A protein surface made largely of loops poses a mixed chemical problem: exposed backbone groups need hydrogen-bond partners, while greasy and charged side chains lie close together beside them. The target, 7-carboxy-7-deazaguanine synthase from a Gammaproteobacteria bacterium, presents such a surface to a nanobody. All structures and effects here come from computing and comparing modelled interfaces, and none is measured.

Target sequence: MNISELFHSIQGEGHLTGKPMFFIRTQGCSVKCPIREVCDQPESLGFKGGTRYTPAELAALALAAVGPRGWVSITGGEPLEQSDFDELVIACRQADLFINVQTSGLKRVNAPWDWCTVSPKAPVAQLQLLFAQELKVVFTGQSLAVLTDYYQQFSASNYYLQPCWRDGGCNTQETLDKVYELNRLGMQWEFSAQWHKYLGVR

Starting nanobody: QVQLQESGGGLVQPGGSLRLSCIASGRTDSIFLLGWFRQVPGKERTFVSGIRWFNGSTYYVNSVKGRFTISRDRAKNTVYLQMNSLKPEDTAVYYCAALVLGEQPFYWGQGTQVTVSS

Structure prediction before any mutation:
Amino acid sequence: MNISELFHSIQGEGHLTGKPMFFIRTQGCSVKCPIREVCDQPESLGFKGGTRYTPAELAALALAAVGPRGWVSITGGEPLEQSDFDELVIACRQADLFINVQTSGLKRVNAPWDWCTVSPKAPVAQLQLLFAQELKVVFTGQSLAVLTDYYQQFSASNYYLQPCWRDGGCNTQETLDKVYELNRLGMQWEFSAQWHKYLGVR
Amino acid sequence: QVQLQESGGGLVQPGGSLRLSCIASGRTDSIFLLGWFRQVPGKERTFVSGIRWFNGSTYYVNSVKGRFTISRDRAKNTVYLQMNSLKPEDTAVYYCAALVLGEQPFYWGQGTQVTVSS
């Protein structure tokens, strides 16, 4: 696998907030959508750099960091684009680790992870994942209709709306207002902070 | 290869109940998820409910939560969908579906018609 960074910290977002985890951040995201054609960022950066590791090496590093029954988080650009992703999940499971996967949901891999968090970058109709433990939407001003479509058409146990961090702050109050609006309509959305940014940890 | 056989569809009045069954056979040792999709004529199949085979985790779309219950019998390689409080909008062909570890395609059953009619 091509790896951007390896580190241990707490999970600062979503339902697993506060859990100690070993983070495996994969290098690369090949978003082949209309946005890529109009993107002004030629350093779309995903595939140059990083260090190659085998699934077995990554599982051993995770086990050394968090111990048996500890958590590993597989994230990155898009971890489901890595050809040996399912071997990494199997290796971590054989090491008696709990496995969190963080993905856009634009690809599907049938692997025996414990907790999947989908952070969609596209309308629900374009997602290949149809279910996860958690849907976590970064709020960038999406309409009520878009958010309702996620809630109605994507099966999750937990639905989060998360403020978007930008230069000079984040849209916390707008995100809270949207959570209240959605829930007045009978949905069950929760607010997700990025606690690691407030705590000054990685 | 996984083969799927559904049963339990039929005609029911609004507020009624049906129980669907699906028996999986063949290479069942690698089943990742077993569940149900439904299709209204002229539309694509949509996910309804599923169960991850090894840990028993269940998934429901919100339009069926609290009304439908998915369950399994691991010894019989069978998944059940208990459908209560049925509504006319639940009228569809219900397909059993399987996902296999390390594979992309869904395996599909033949479908069973559920009709909710006043």

The binder's CDR3 loop runs along target residues R108 to P112, while CDR1, CDR2 and the framework extend the interface over target W113, L130 to Q133, and several residues from Y151 to Y159. Each variant is made from the running best and compared with it, beginning with the starting nanobody.

The first variant combines Y59I and Q104Y. In CDR2, Y59 rests against target F131 and A132 and hydrogen-bonds to Q133, while Q104 in CDR3 hydrogen-bonds with target R108. Predicted affinity falls sharply. The model cannot place this variant reliably, so there are no new contacts to read. Isoleucine lacks the ring and hydroxyl of tyrosine, a plausible cost, but either edit could be responsible.

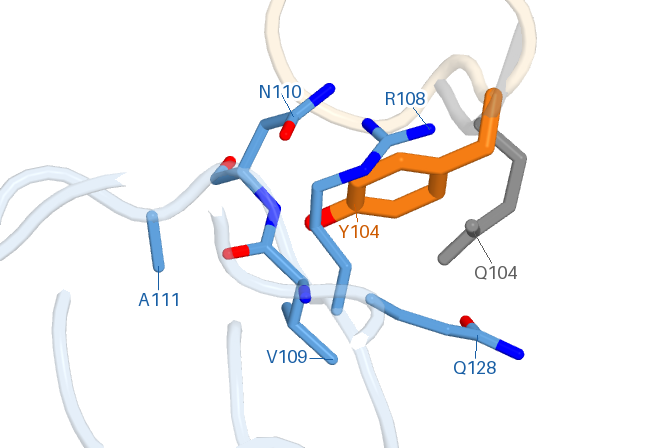
Q104Y, laid onto the earlier design's pose, with the old side chain gray, the new one orange, and target residues including R108, N110 and Q128 blue. Throughout, dashed lines are the polar contacts of just the one model drawn; the text follows the consensus of the predictions, so the two can differ.

Y59W comes paired with L101R. The first edit replaces the same tyrosine beside target F131, A132 and Q133, and the second replaces a CDR3 leucine that touches target A111 and P112. By the model, this variant is far less likely to bind, and its position is uncertain. Tryptophan may be too bulky, or arginine may suit the small nonpolar patch poorly; the pair does not separate these explanations.

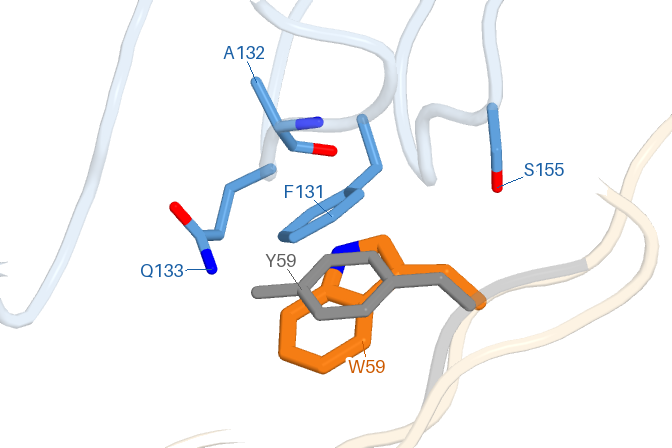
Y59W, superimposed on the earlier pose, beside target F131, A132, Q133 and S155.

R52W changes a CDR2 arginine that lies against target W113 and hydrogen-bonds to its backbone. The predicted effect is strongly negative, and no dependable complex emerges. Arginine carries its hydrogen-bond donors at the end of a long, flexible arm, and a rigid indole probably cannot reach the target backbone in the same way.

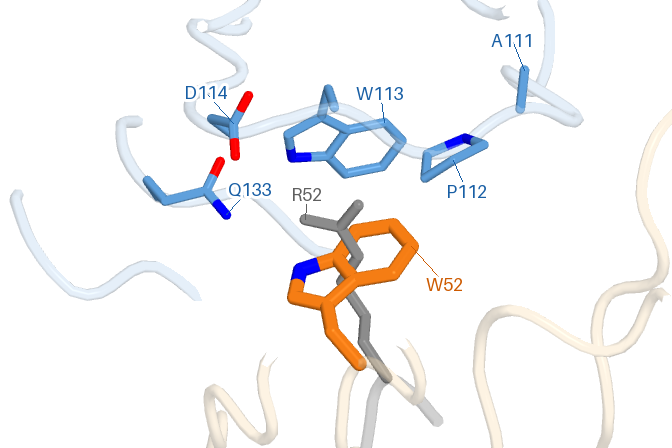
R52W with target A111, P112, W113, D114 and Q133.

In CDR1, F32S puts a small polar side chain in place of a ring that covers target N110 and A111. Predicted affinity falls steeply, and the model finds no convincing placement. Serine likely leaves bare the surface that phenylalanine buries.

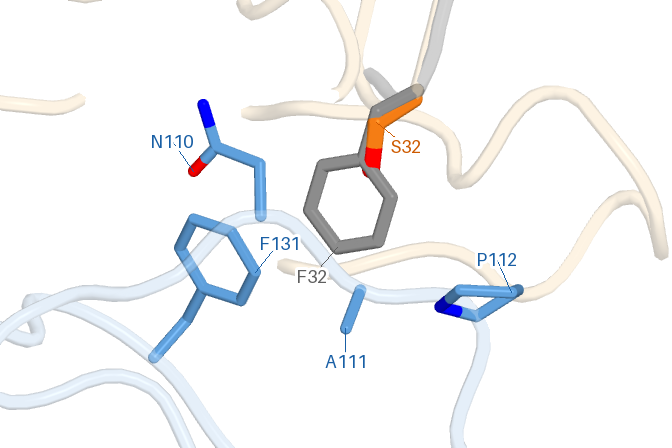
F32S, overlaid on the earlier pose, near target N110, A111, P112 and F131.

G102T adds a side chain to a CDR3 glycine whose backbone hydrogen-bonds to the backbone of target N110. Predicted affinity is essentially unchanged, so the starting design remains the running best. Threonine keeps the bond, and binder F54 gains a contact with target R93 without evident benefit. A bond between backbones can survive a new side chain as long as the loop accommodates it, which seems to happen here.

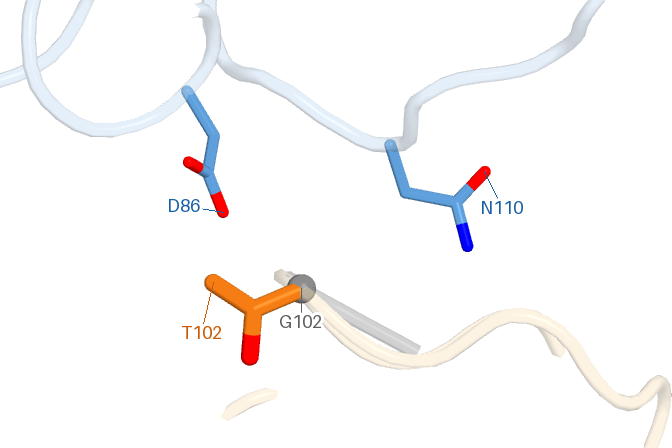
G102T with target D86 and N110.

R52L and Y59R together alter the CDR2 arginine bonded to target W113 and the tyrosine that meets target F131, A132 and Q133. The predicted effect is large and negative, with no trustworthy structure to inspect. Leucine's side chain cannot hydrogen-bond, and arginine is not aromatic. Either loss could matter, in keeping with the earlier variants at these positions.

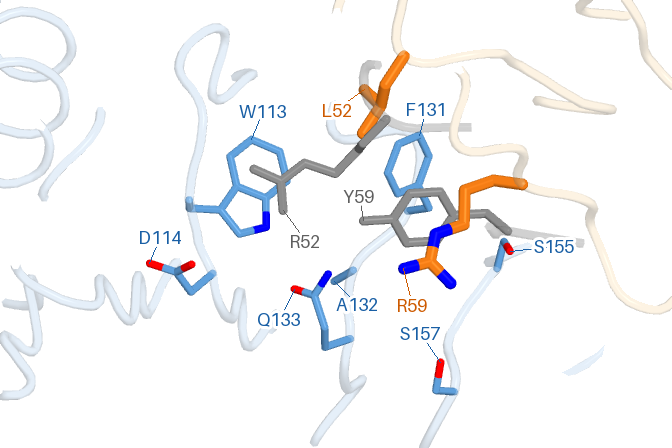
R52L and Y59R among target residues including W113, F131, A132 and Q133.

L101Y places an aromatic ring where leucine touches target A111 and P112. Predicted affinity rises, and this variant becomes the running best. Tyrosine keeps both partners, and its flat face may fit them better, since aromatic rings often stack well on proline. The surroundings also shift: binder F32 reaches target F131 and binder E103 meets target V109, while hydrogen bonds from E103 to target N110 and from binder Q104 to the backbone of target R108 disappear. The gain may therefore partly reflect a reseating of the loop.

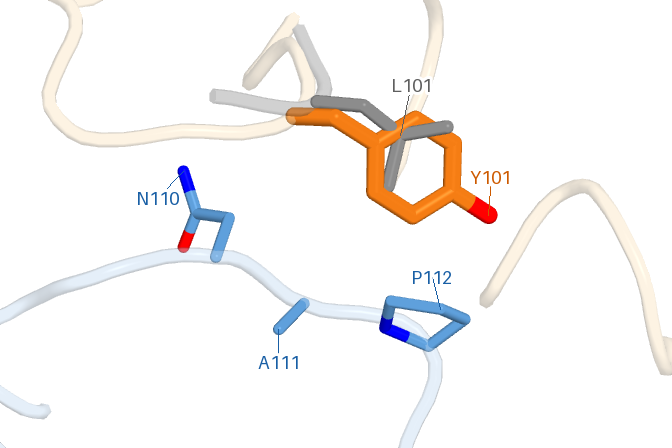
L101Y beside target N110, A111 and P112.

With Y101 carried forward, R52K exchanges the arginine bonded to the backbone of target W113 for another positive residue. The model rates this variant much less likely to bind and cannot settle on a pose. Charge alone appears insufficient. Together with the tryptophan and leucine variants, this suggests that position 52 depends on the reach and hydrogen-bonding geometry of arginine's guanidinium group.

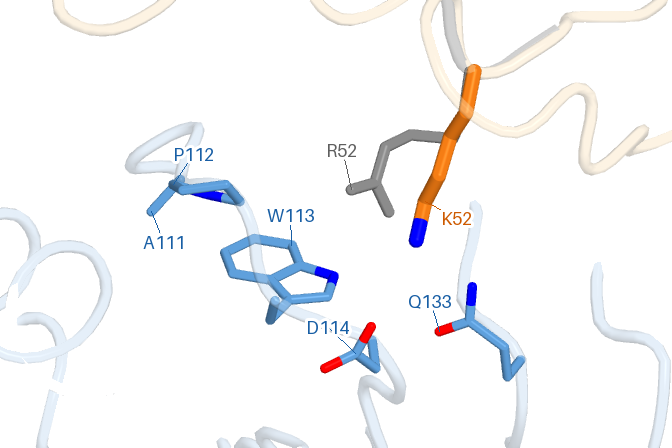
R52K, laid onto the earlier pose, with target A111, P112, W113, D114 and Q133.

F32V shortens the CDR1 side chain that now touches target N110, A111 and F131. Predicted affinity falls a long way, and the binding geometry is unresolved. Valine is nonpolar, yet it fares badly just as serine does, so the position probably needs the size and flat shape of the ring as well as its greasiness.

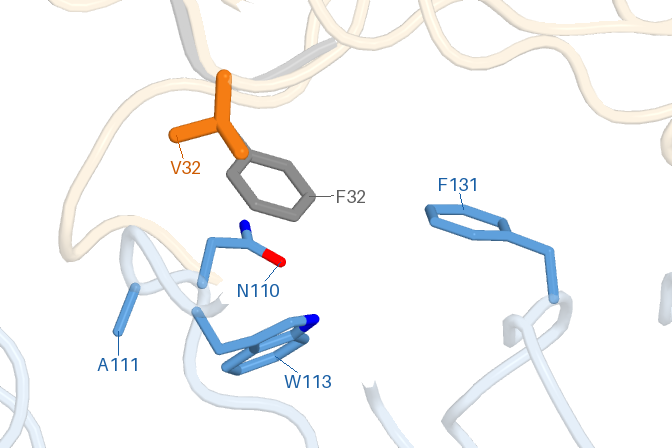
F32V, superimposed on the earlier pose, near target N110, A111, W113 and F131.

F106Y adds a hydroxyl to the CDR3 ring that leans on target R108. The predicted effect is strongly positive, and Y106 joins Y101 in the running best. Tyrosine leans on the same arginine and shows no new hydrogen bond, so the contacts do not explain the size of the gain. One possibility is that a ring with a polar edge sits more comfortably beside a charged group.

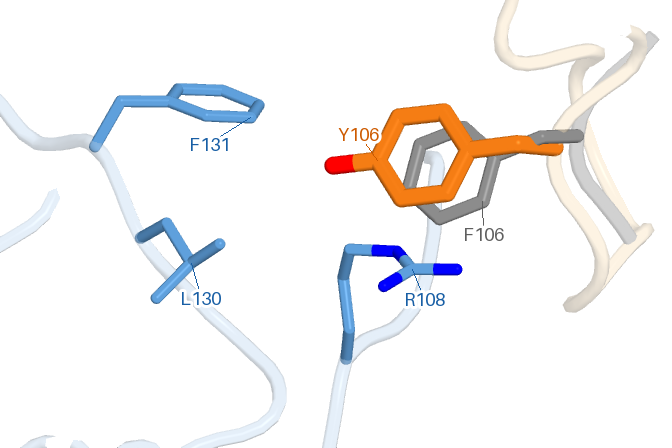
F106Y with target R108, L130 and F131.

G102D and Y106H change the glycine paired with the backbone of target N110 and the tyrosine lying against target R108. This variant is much less likely to bind, by the model, which gives it no reliable placement. Histidine offers the arginine a smaller ring, and aspartate brings a charge to a position that tolerates neutral threonine. Both are plausible causes, and neither is tested alone.

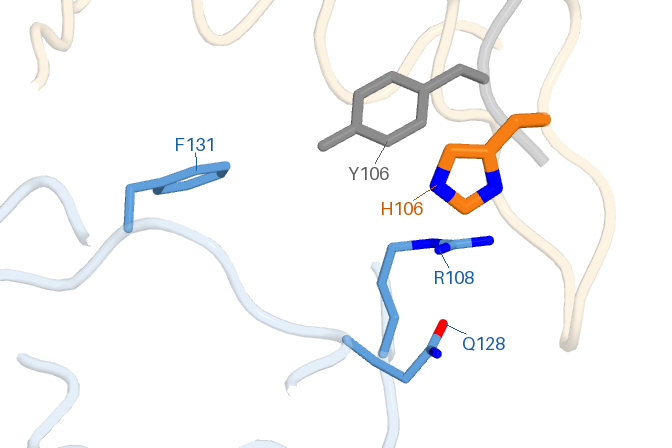
Y106H with target R108, Q128 and F131.

L99D and V100L edit neighbors in CDR3. In the running best, L99 touches target R108, N110 and F131, while V100 hydrogen-bonds to N110 through its backbone. Predicted affinity rises, and both edits are carried forward. D99 forms a salt bridge with target R108 and a hydrogen bond to N110, and L100 keeps the backbone bond. Giving these polar target residues a complementary partner is an attractive explanation, although this variant cannot divide the credit between its edits.

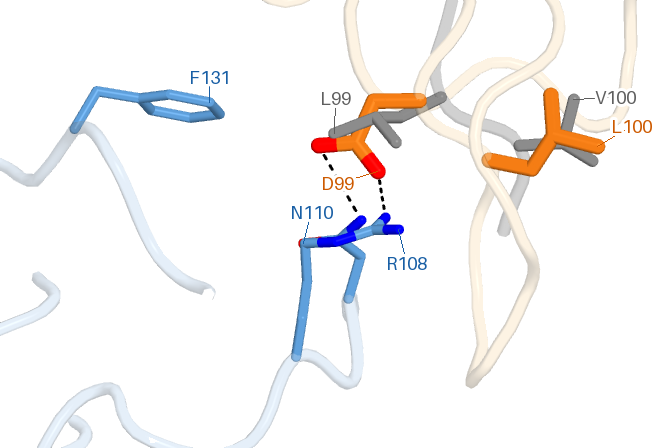
L99D and V100L beside target R108, N110 and F131.

D99W substitutes a large aromatic side chain for the aspartate bonded to target R108 and N110. Predicted affinity falls heavily. Tryptophan spreads across target R108, V109, N110, L129 and F131, but the salt bridge and hydrogen bond are gone. Broader contact evidently does not make up for lost polar pairing here, and the extra bulk may also strain the loop.

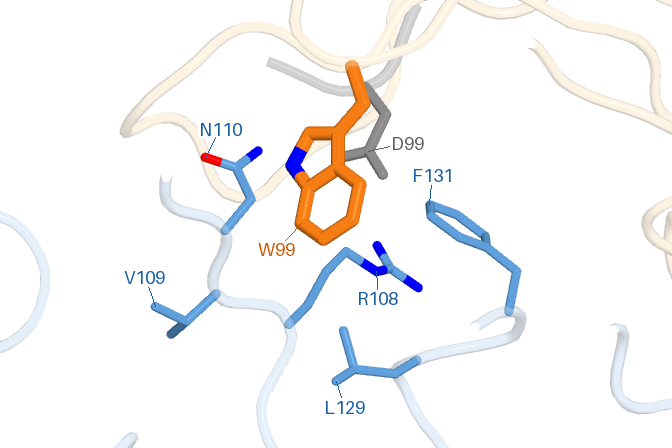
D99W among target R108, V109, N110, L129 and F131.

F32L comes with Y101H. At this stage F32 touches target N110, W113 and F131, and Y101 covers target A111 and P112. The predicted effect is strongly negative. L32 lies against target N110, A111 and P112, while H101 moves to target D86 and I90. Binder R52 and F54 gain contacts along target A111 to W113, but binder F37 loses target L130 and binder L100 loses its bond to target N110. The smaller side chains seem to let the interface slip into a poorer arrangement, though neither edit can be singled out.

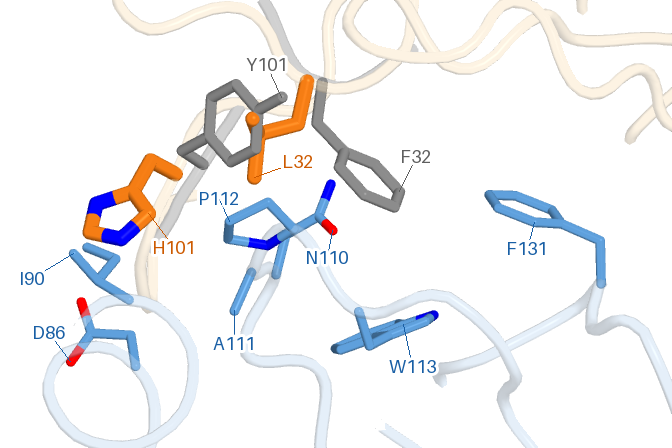
F32L and Y101H with target D86, I90, N110, A111, P112, W113 and F131.

L100Y enlarges a residue that engages target N110 through its own backbone. Predicted affinity stays about level, and the running best keeps leucine. Tyrosine makes the same bond and adds no contact, probably because the side chain points away from the target. That indifference hints, without proving it, that D99 supplies the gain seen with L99D and V100L.

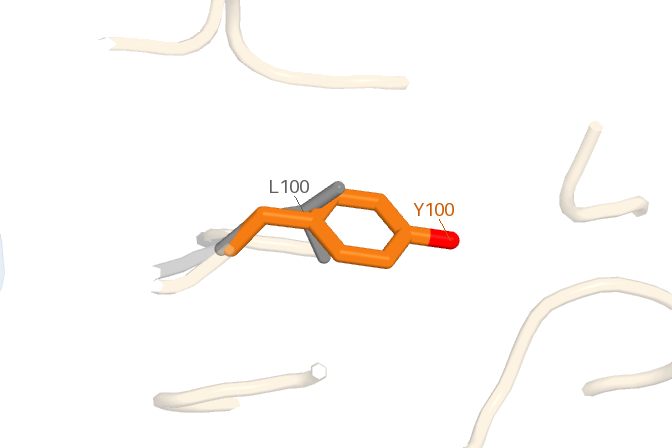
L100Y, with no target residue near enough to be drawn.

The best design overall carries L99D, V100L, L101Y and F106Y, all in CDR3. Its predicted affinity is far above that of the starting nanobody, and its interface is modelled with confidence.

Final nanobody: QVQLQESGGGLVQPGGSLRLSCIASGRTDSIFLLGWFRQVPGKERTFVSGIRWFNGSTYYVNSVKGRFTISRDRAKNTVYLQMNSLKPEDTAVYYCAADLYGEQPYYWGQGTQVTVSS

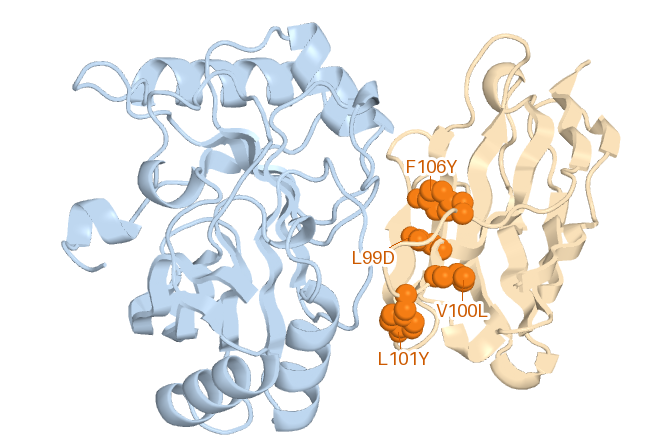
The whole final complex, with the target pale blue, the binder pale orange, and the side chains of L99D, V100L, L101Y and F106Y as orange spheres.

For this target, the predictions favor a CDR3 that matches the chemistry of the loop from target K107 to P112. Aspartate at binder position 99 pairs with target R108 and N110, tyrosine at 106 lies against that arginine, and tyrosine at 101 covers target A111 and P112. Binder E103 adds a salt bridge to target K107 in the final model. Binder positions 100, 102 and 104 bond through their backbones, and larger side chains bring no predicted gain in L100Y or G102T.

Outside CDR3, the predictions favor keeping binder F32 for its ring and R52 for its bond to the target backbone. Binder Y59 also looks worth keeping, although it is only ever changed alongside another edit. Binder L33, F37 and F47 cover the greasy patch at target L130 and F131, and binder Y60, N62 and K65 supply hydrogen bonds, but these positions remain untested. The edits to avoid, by the model, are those that shrink the side chain at 32, replace the arginine at 52 even with lysine, or trade the charge pairing at 99 for bulk.